# Reading a nanobody interface on an ester cyclase

The target is an ester cyclase from Chloroflexota, possibly one domain of a larger protein.

Target sequence: MSNQQYKTIVRRVNEEAFSADGDLSVIDEFVAADLVDHTAPPHLQHGNASLKELALIWRRAFPDLKVTVHDIVAEDDLVVIAWSGGGTHLGELMGIPPTGKSGWMSGITFNRMQDGRIVERWGNNDQVGLFIQLGLMPAPAAG

Starting nanobody: DVQLQASGGGSVQAGGSLRLSCVASQNISSSNTMGWYRQVPGSQRERVALILDDLILYAGSVEGRFTISRDNAKNSIYLQMNNLKPEDSAVYYCRATLGETYWGQGTQVTVSS

Structure prediction before any mutation:
């Protein structure tokens, strides 16, 4: 499979799953049933069903959620995306009541590919920046 | 509800060809995924070919022998299967996604040596 095909798959999965109007069934097609997702909370790190549940958690918290992939690179079986996403915090997010405020965060996510499916995900995102924007925490000291 | 009607299966000698067709009961955009899966008894369904916009994928075991195509005017996809081998014998299913996953009824392909 070409690097361009891998990039198309990874972009489609991330933008569709984590946008409120996206098609979650792309996860069935392009994410392995035995996915390992190191970006997720411990109880959601295994299986493509867990990725769907994670997407639904974020969509419920932000009913206007949108994720956009800005940059994408691929080499061999590895695809790396730089993305941003956000919306209006109108629902519960992992025990946090809605704030009514808008916010966004950026992230970098690595995706390992096998046979046209994502089999492993890892990376970082700026949840602290999002929480500051939502008024859930003060800005940290410059460091 | 989307209904998918698969056809074109049958028996053929090794090295022969078959063409599978799948017709959807309503319009399916090229931005929706359609594809072909196959299943041998006792195994999971495996993806054979997929089409989504300009993205076309094949299983490694069929690449170069099978060709998927889409005719949007007829709400159809096709699988041209050339140089068939006995290991291609399976029930073939078409699949489409429109927010949910829809499956057609299987069509049997039998390749004799």
């Amino acid at each position: 499979m070409s690097n361009q095909q891998y990039k198309t798959i990874v972009r489609r999965v991330n933008e569709e799953a984590f946008s409120a109007d996206g098609d979650l069934s792309v996860i069935d097609e392009f994410v392995a049933a035995d996915l390992v997702d190191h970006t997720a909370p411990p109880h959601l790190q295994h299986g493509n069903a867990s990725l769907k549940e994670l997407a639904l958690i974020w969509r419920r918290a932000f009913p206007d959620l949108k994720v956009t992939v800005h940059d994408i690179v691929a080499e061999d079986d590895l695809v790396v995306i730089a993305w941003s996403g956000g919306g209006t915090h109108l629902g519960e997010l992992m025990g946090i009541p809605p704030t009514g405020k808008s916010g966004w965060m950026s992230g970098i996510t690595f995706n390992r590919m096998q046979d046209g499916r994502i089999v492993e995900r890892w990376g970082n995102n700026d949840q602290v920046g999002l929480f500051i924007q939502l008024g859930l925490m003060p800005a940290p000291a410059a460091g | 509800d989307v209904q998918l009607q698969a056809s074109g299966g049958g028996s053929v000698q090794a090295g022969g060809s078959l063409r599978l067709s799948c017709v959807a009961s309503q319009n399916i955009s090229s931005s929706n995924t359609m594809g072909w899966y196959r299943q041998v008894p006792g195994s999971q369904r495996e993806r054979v070919a997929l089409i989504l916009d300009d993205l076309i994928l094949y299983a490694g075991s069929v690449e170069g022998r099978f060709t998927i195509s889409r005719d949007n005017a007829k709400n159809s996809i096709y699988l041209q299967m050339n140089n068939l081998k006995p290991e291609d014998s399976a029930v073939y299913y078409c699949r489409a996604t429109l927010g949910e996953t829809y499956w057609g009824q299987g069509t049997q392909v039998t390749v004799s040596s």

The site is mostly helical, with target Q5, T8, I9 and R12 in one stretch and S25, V26, D28, E29 and F30 in another. Target R117 lies on a strand, and M1, D23, D115 and G116 in loops. Numbering is sequential along each chain, not an antibody scheme.

All structures and binding outcomes here are computed, not measured. Each round makes swaps in the incumbent, the best binder so far, and is judged against it.

## Round 1: S31H

Is S31H likely to harm binding?

Prediction: Yes, likely harmful. In CDR1, S31 hydrogen-bonds to target R12 through backbone. With histidine, the model finds no convincing docking, and the contacts do not say why. Serine stays.

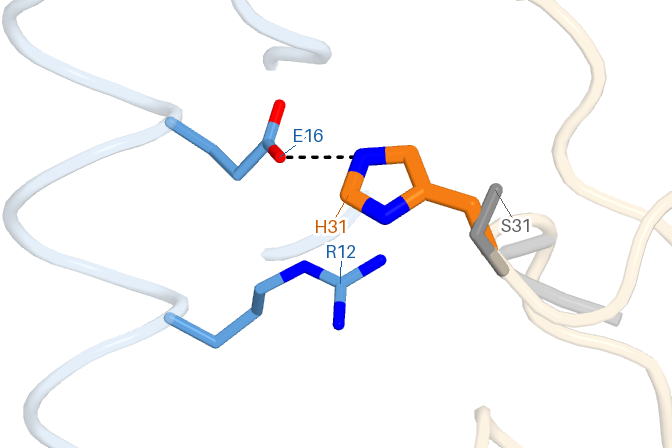
S31H near target R12 and E16, with the old side chain gray, the new one orange and target residues blue. The close-ups each come from a single predicted structure, whose polar contacts are dashed; the description keeps to bonds found in a majority of the models.

## Round 2: L50V

Is L50V predicted to improve on the incumbent?

Prediction: Yes, greatly. In CDR2, L50 rests against target E29 and F30; valine touches only E29. Meanwhile, binder T33 reaches target F30, and framework Y37 and R47 engage target R117. The shorter side chain may let its neighbors settle closer. V50 is kept.

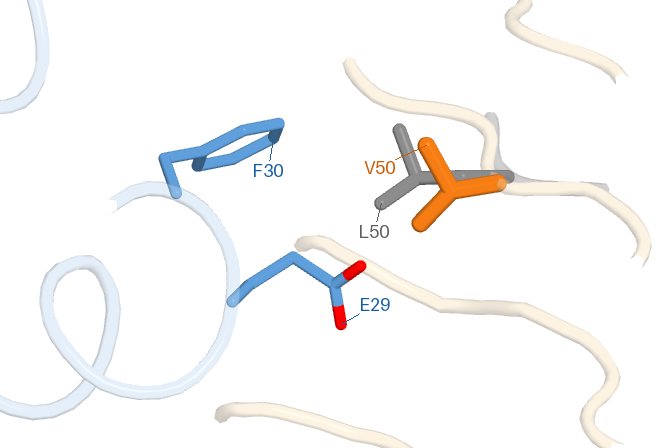
L50V beside target E29 and F30.

## Round 3: L52I+L98F+G99L

Does L52I+L98F+G99L help, hurt or make no difference?

Prediction: It hurts badly. Binder L52 lies against target R12 and F30. In CDR3, L98 grazes target D23 and S25, while G99 hydrogen-bonds to them through backbone. No reliable complex emerges, and no single swap can be blamed. All are dropped.

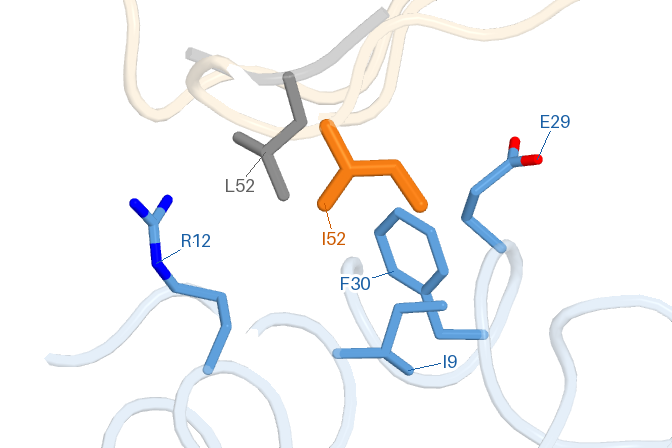
L52I among target I9, R12, E29 and F30, with the variant overlaid on the earlier pose.

## Round 4: L52M

Does L52M compromise binding?

Prediction: No, it is an improvement. Methionine keeps leucine's contacts with target R12 and F30, although binder T101 stops packing against target D28. A flexible, unbranched chain may fit here more easily, but the contacts show no clear gain. M52 is carried forward.

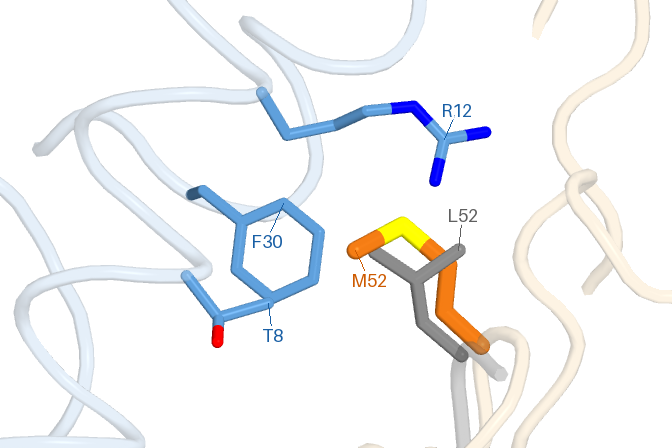
L52M near target T8, R12 and F30.

## Round 5: T33N

Does T33N make the binder less effective?

Prediction: Yes, far less. In CDR1, T33 nestles against target E29 and F30; with asparagine, the docking becomes uncertain. Threonine's methyl group plausibly suits the aromatic ring better than a polar amide does. T33 stays.

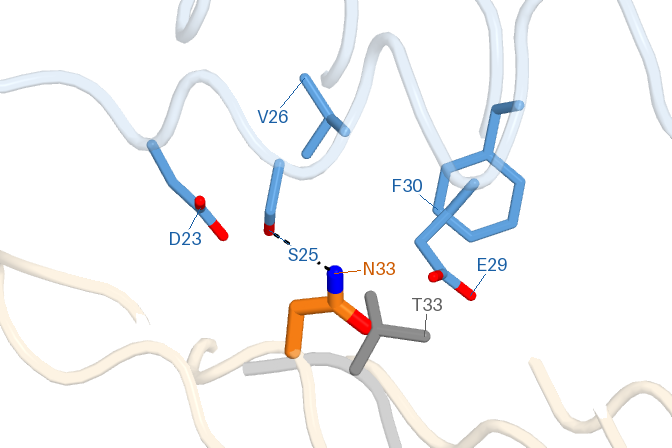
T33N near target D23, S25, V26, E29 and F30.

## Round 6: S31D+L55Y+R95I

Is binding enhanced by S31D+L55Y+R95I?

Prediction: No, sharply diminished. Besides altering S31, this replaces CDR2's L55, which covers target Q5, I9 and F30, and CDR3's R95, which forms a salt bridge with target E29. No dependable pose results. Losing that charge pair is one possible cause, and the set is discarded.

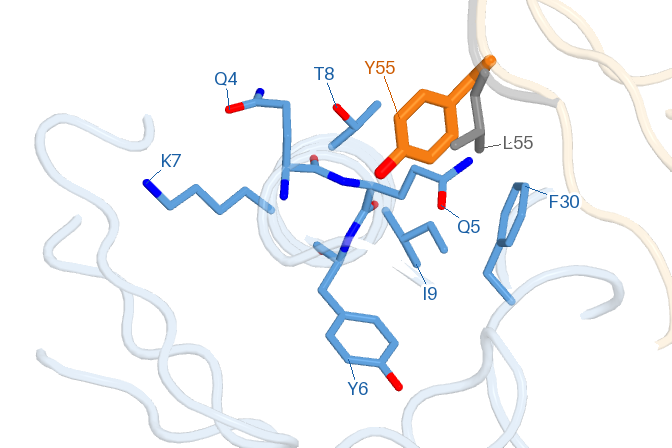
L55Y near target Q5, T8, I9 and F30, with the variant overlaid on the earlier pose.

## Round 7: G99V

Is G99V likely to be harmful?

Prediction: Yes, very. Binder G99 makes a backbone hydrogen bond with target D23, and the valine variant cannot be placed with confidence. The loop may need glycine's backbone freedom, or lack room for a side chain. Glycine remains.

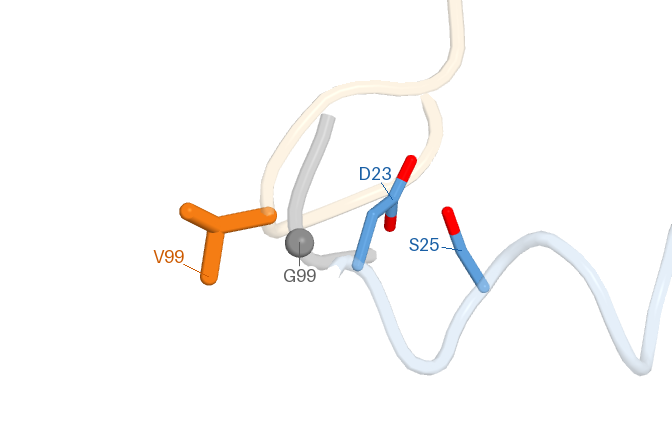
G99V beside target D23 and S25.

## Round 8: S31W

Does S31W improve on the incumbent?

Prediction: No, it is a large step backward. Tryptophan only brushes target R12, and serine's backbone hydrogen bond is gone. Binder L55 gains contact with target T8, apparently too little compensation. S31 is retained.

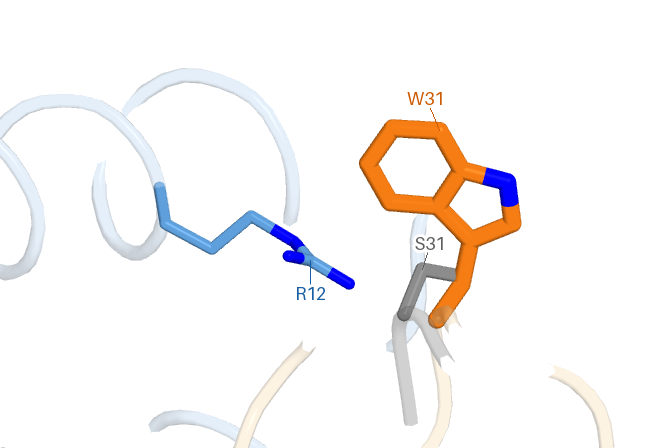
S31W beside target R12.

## Round 9: I56V+L57P+T101V

How does I56V+L57P+T101V rate: helpful, harmful or neutral?

Prediction: Severely harmful. In CDR2, I56 makes a backbone hydrogen bond with target Q5, and L57 touches target M1 and Q5. In CDR3, T101 hydrogen-bonds to target D28. The variant has no trustworthy pose and is dropped. Proline could distort the backbone, and valine lacks threonine's hydroxyl; either might matter.

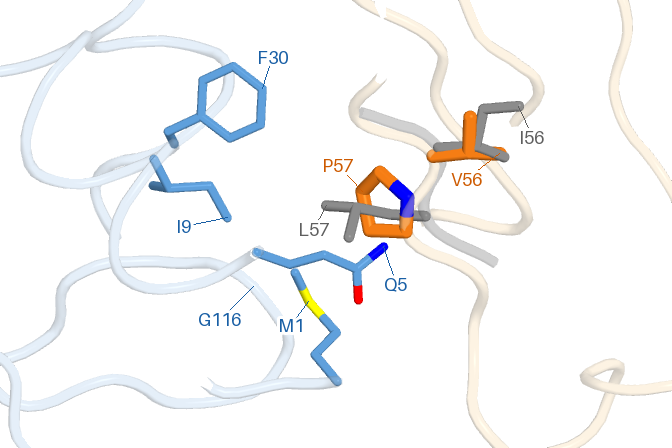
L57P and I56V near target M1, Q5, I9 and F30.

## Round 10: L55Q+R95N+L98F

Is binding compromised by L55Q+R95N+L98F?

Prediction: Yes, heavily. Glutamine puts a polar group where L55 meets target I9 and F30, asparagine removes the charge facing target E29, and phenylalanine enlarges a marginal contact. The model cannot settle on a complex, so their effects remain entangled. The incumbent stands.

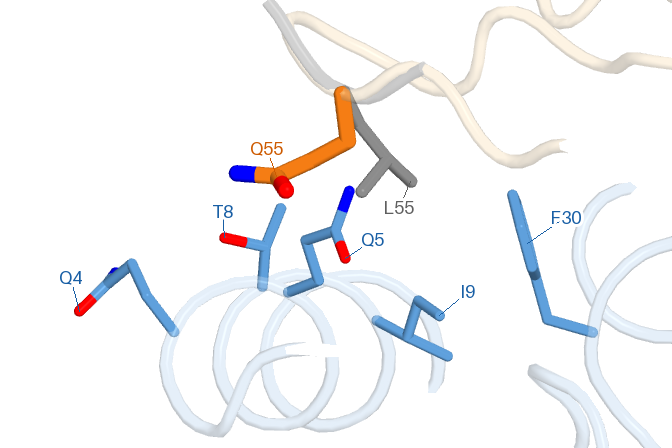
L55Q near target Q5, T8, I9 and F30, with the variant overlaid on the earlier pose.

## Round 11: N32Y+L98H+T101H

Does N32Y+L98H+T101H leave the binder less effective?

Prediction: Yes, much less. In CDR1, Y32 gives up asparagine's faint contacts. H98 stays peripheral, and H101 still hydrogen-bonds to target D28. Elsewhere, binder S31, Y37 and R95 lose hydrogen bonds to target R12, R117 and D28, respectively. That probably outweighs new packing by binder L57, and nothing is kept.

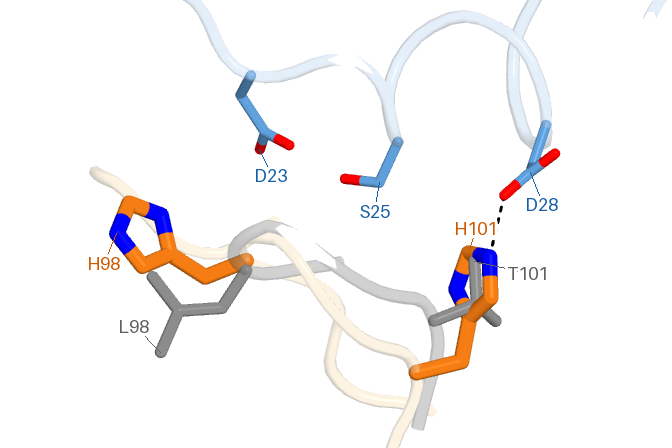
T101H and L98H near target D23, S25 and D28.

## Round 12: M52I

Does M52I enhance binding?

Prediction: No, it greatly diminishes it. Methionine lies against target R12 and F30, whereas isoleucine yields no credible docking. Leucine docks well here, so the trouble is probably isoleucine's branching next to the backbone. M52 stays.

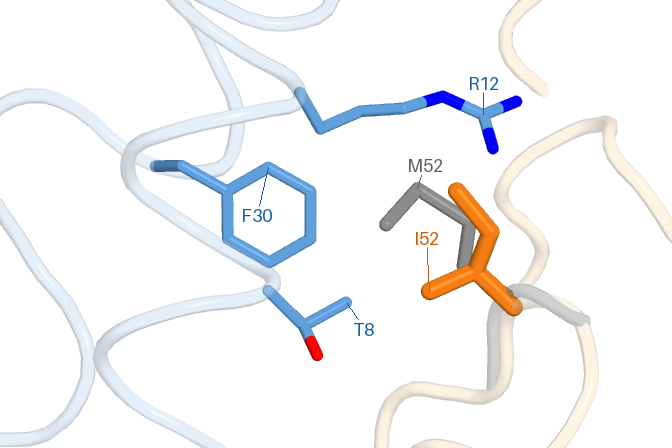
M52I near target T8, R12 and F30.

## Round 13: S31H+M52L+T97G

Is S31H+M52L+T97G likely to do harm?

Prediction: No, likely beneficial. H31 keeps the backbone hydrogen bond to target R12, and L52 still meets target R12 and F30. In CDR3, glycine trades T97's packing against target S25 for a light touch. Binder T101 regains packing with target D28, while R47 loses a hydrogen bond to target G116.

This becomes the incumbent, although histidine fared worse in round 1 and leucine trailed methionine in round 4. Context evidently matters. Glycine may let CDR3 relax, but no variant tests it alone.

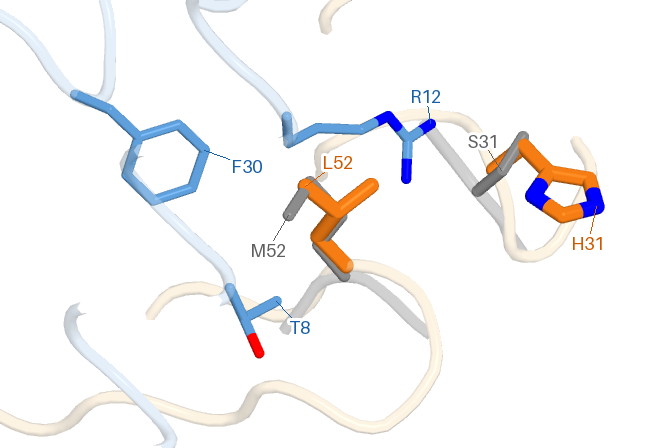
M52L and S31H near target T8, R12 and F30.

## Round 14: L98I

Is L98I an improvement on the incumbent?

Prediction: No, roughly equal. Both side chains merely skim target D23 and S25, so their shapes probably matter little. L98 stays.

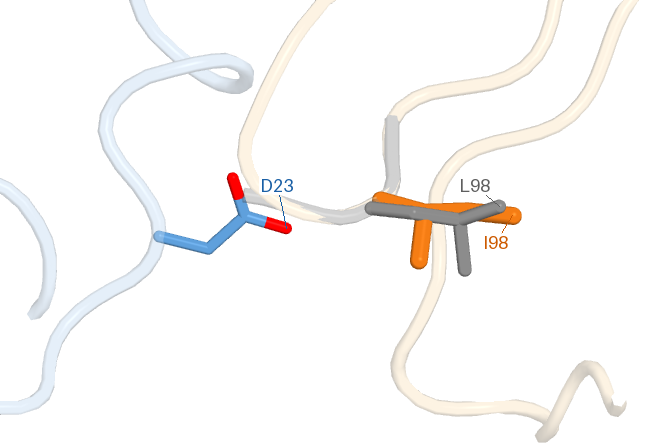
L98I beside target D23.

## Round 15: L52Y+L57Y+L98V

Is L52Y+L57Y+L98V a help, a hindrance or neutral?

Prediction: A hindrance. Each new residue keeps its predecessor's partners, but binder H31 loses its hydrogen bond to target R12, and Y37 and V50 lose packing against target E29 and F30, respectively. The bulkier rings may nudge their neighbors away. The swaps are dropped.

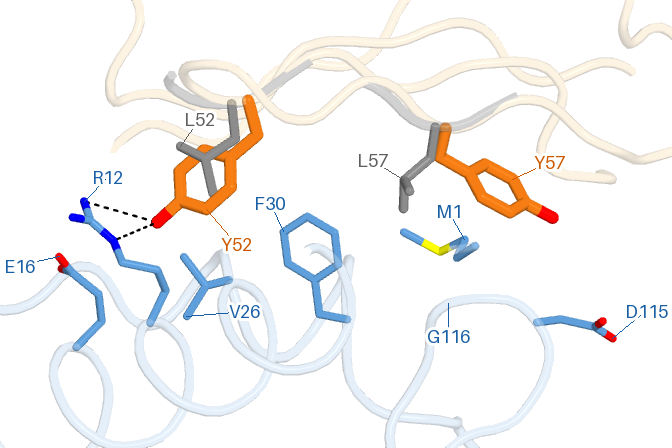
L52Y and L57Y near target M1, R12 and F30.

## Round 16: T33R+L55Q+T101V

Does T33R+L55Q+T101V compromise binding?

Prediction: Yes, severely. The binder shifts, with R33 forming salt bridges to target D23 and E29 but leaving F30. Q55 moves off target I9 and F30 toward Q4 and T8, and V101 loses target D28. Hydrogen bonds to target R12, D115 and R117 also vanish. The new charge pairs apparently cannot repay these losses, so the incumbent holds.

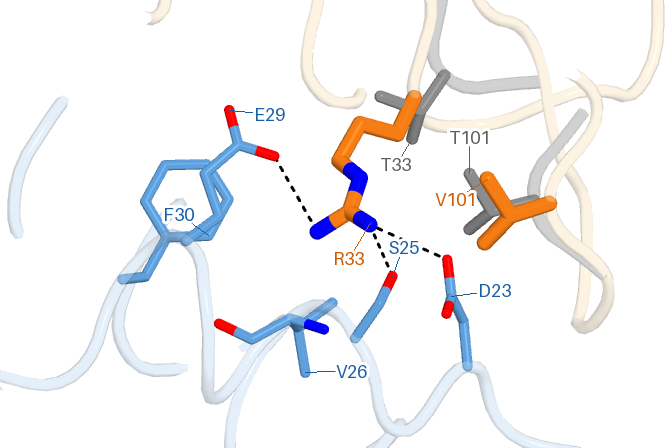
T33R and T101V near target D23, S25, V26, E29 and F30, with the old binder overlaid on the new pose.

## Round 17: V50Y

Does V50Y make the binder less effective?

Prediction: Yes, far less. V50 now sits against both target E29 and F30, and tyrosine leaves no convincing pose. With valine also outperforming leucine, space here looks tight. V50 stays.

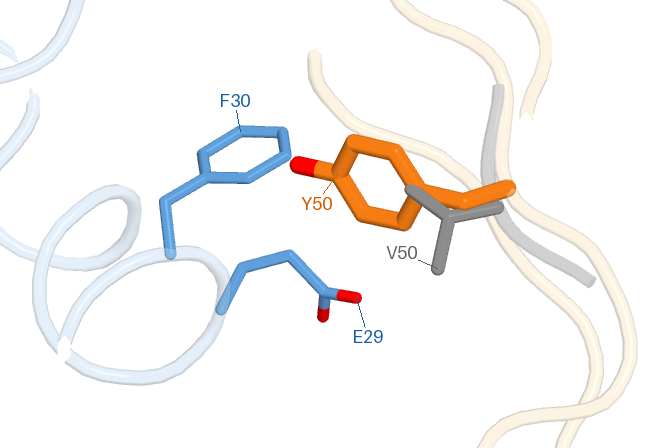
V50Y beside target E29 and F30.

## What this target wants

The best design comes from round 13 and differs from the start by S31H+L50V+T97G. Its modelled interface is confident, and its predicted binding is far better.

Final sequence: DVQLQASGGGSVQAGGSLRLSCVASQNISSHNTMGWYRQVPGSQRERVAVILDDLILYAGSVEGRFTISRDNAKNSIYLQMNNLKPEDSAVYYCRAGLGETYWGQGTQVTVSS

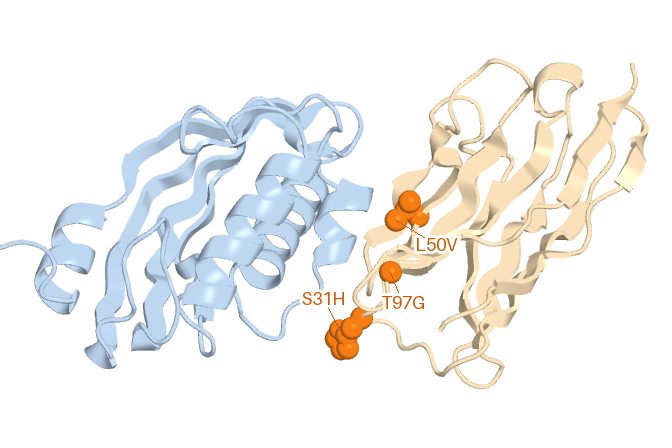
The final complex, with the target pale blue, the binder pale orange and side chains changed from the start as orange spheres.

The predictions favor close-fitting, largely nonpolar contacts around target F30: threonine at binder position 33, a small valine at 50, leucine or methionine at 52, and leucine at 55.

Polar partners surround this patch. Binder Y37, R47 and R95 engage target E29, while D53 pairs with target R12 and T101 hydrogen-bonds to target D28. Backbone hydrogen bonds link binder 31, 56 and 99 to target R12, Q5 and D23. Several of these positions are never varied alone, so their importance is inferred. Binder H31 and G97 are supported only in combination, while position 98 accepts leucine or isoleucine.

The predictions argue against tryptophan at binder position 31, asparagine at 33, bulk at 50, isoleucine at 52 and replacing G99. They also suggest judging a swap by the whole interface, since a residue can keep its own contacts while its neighbors lose theirs.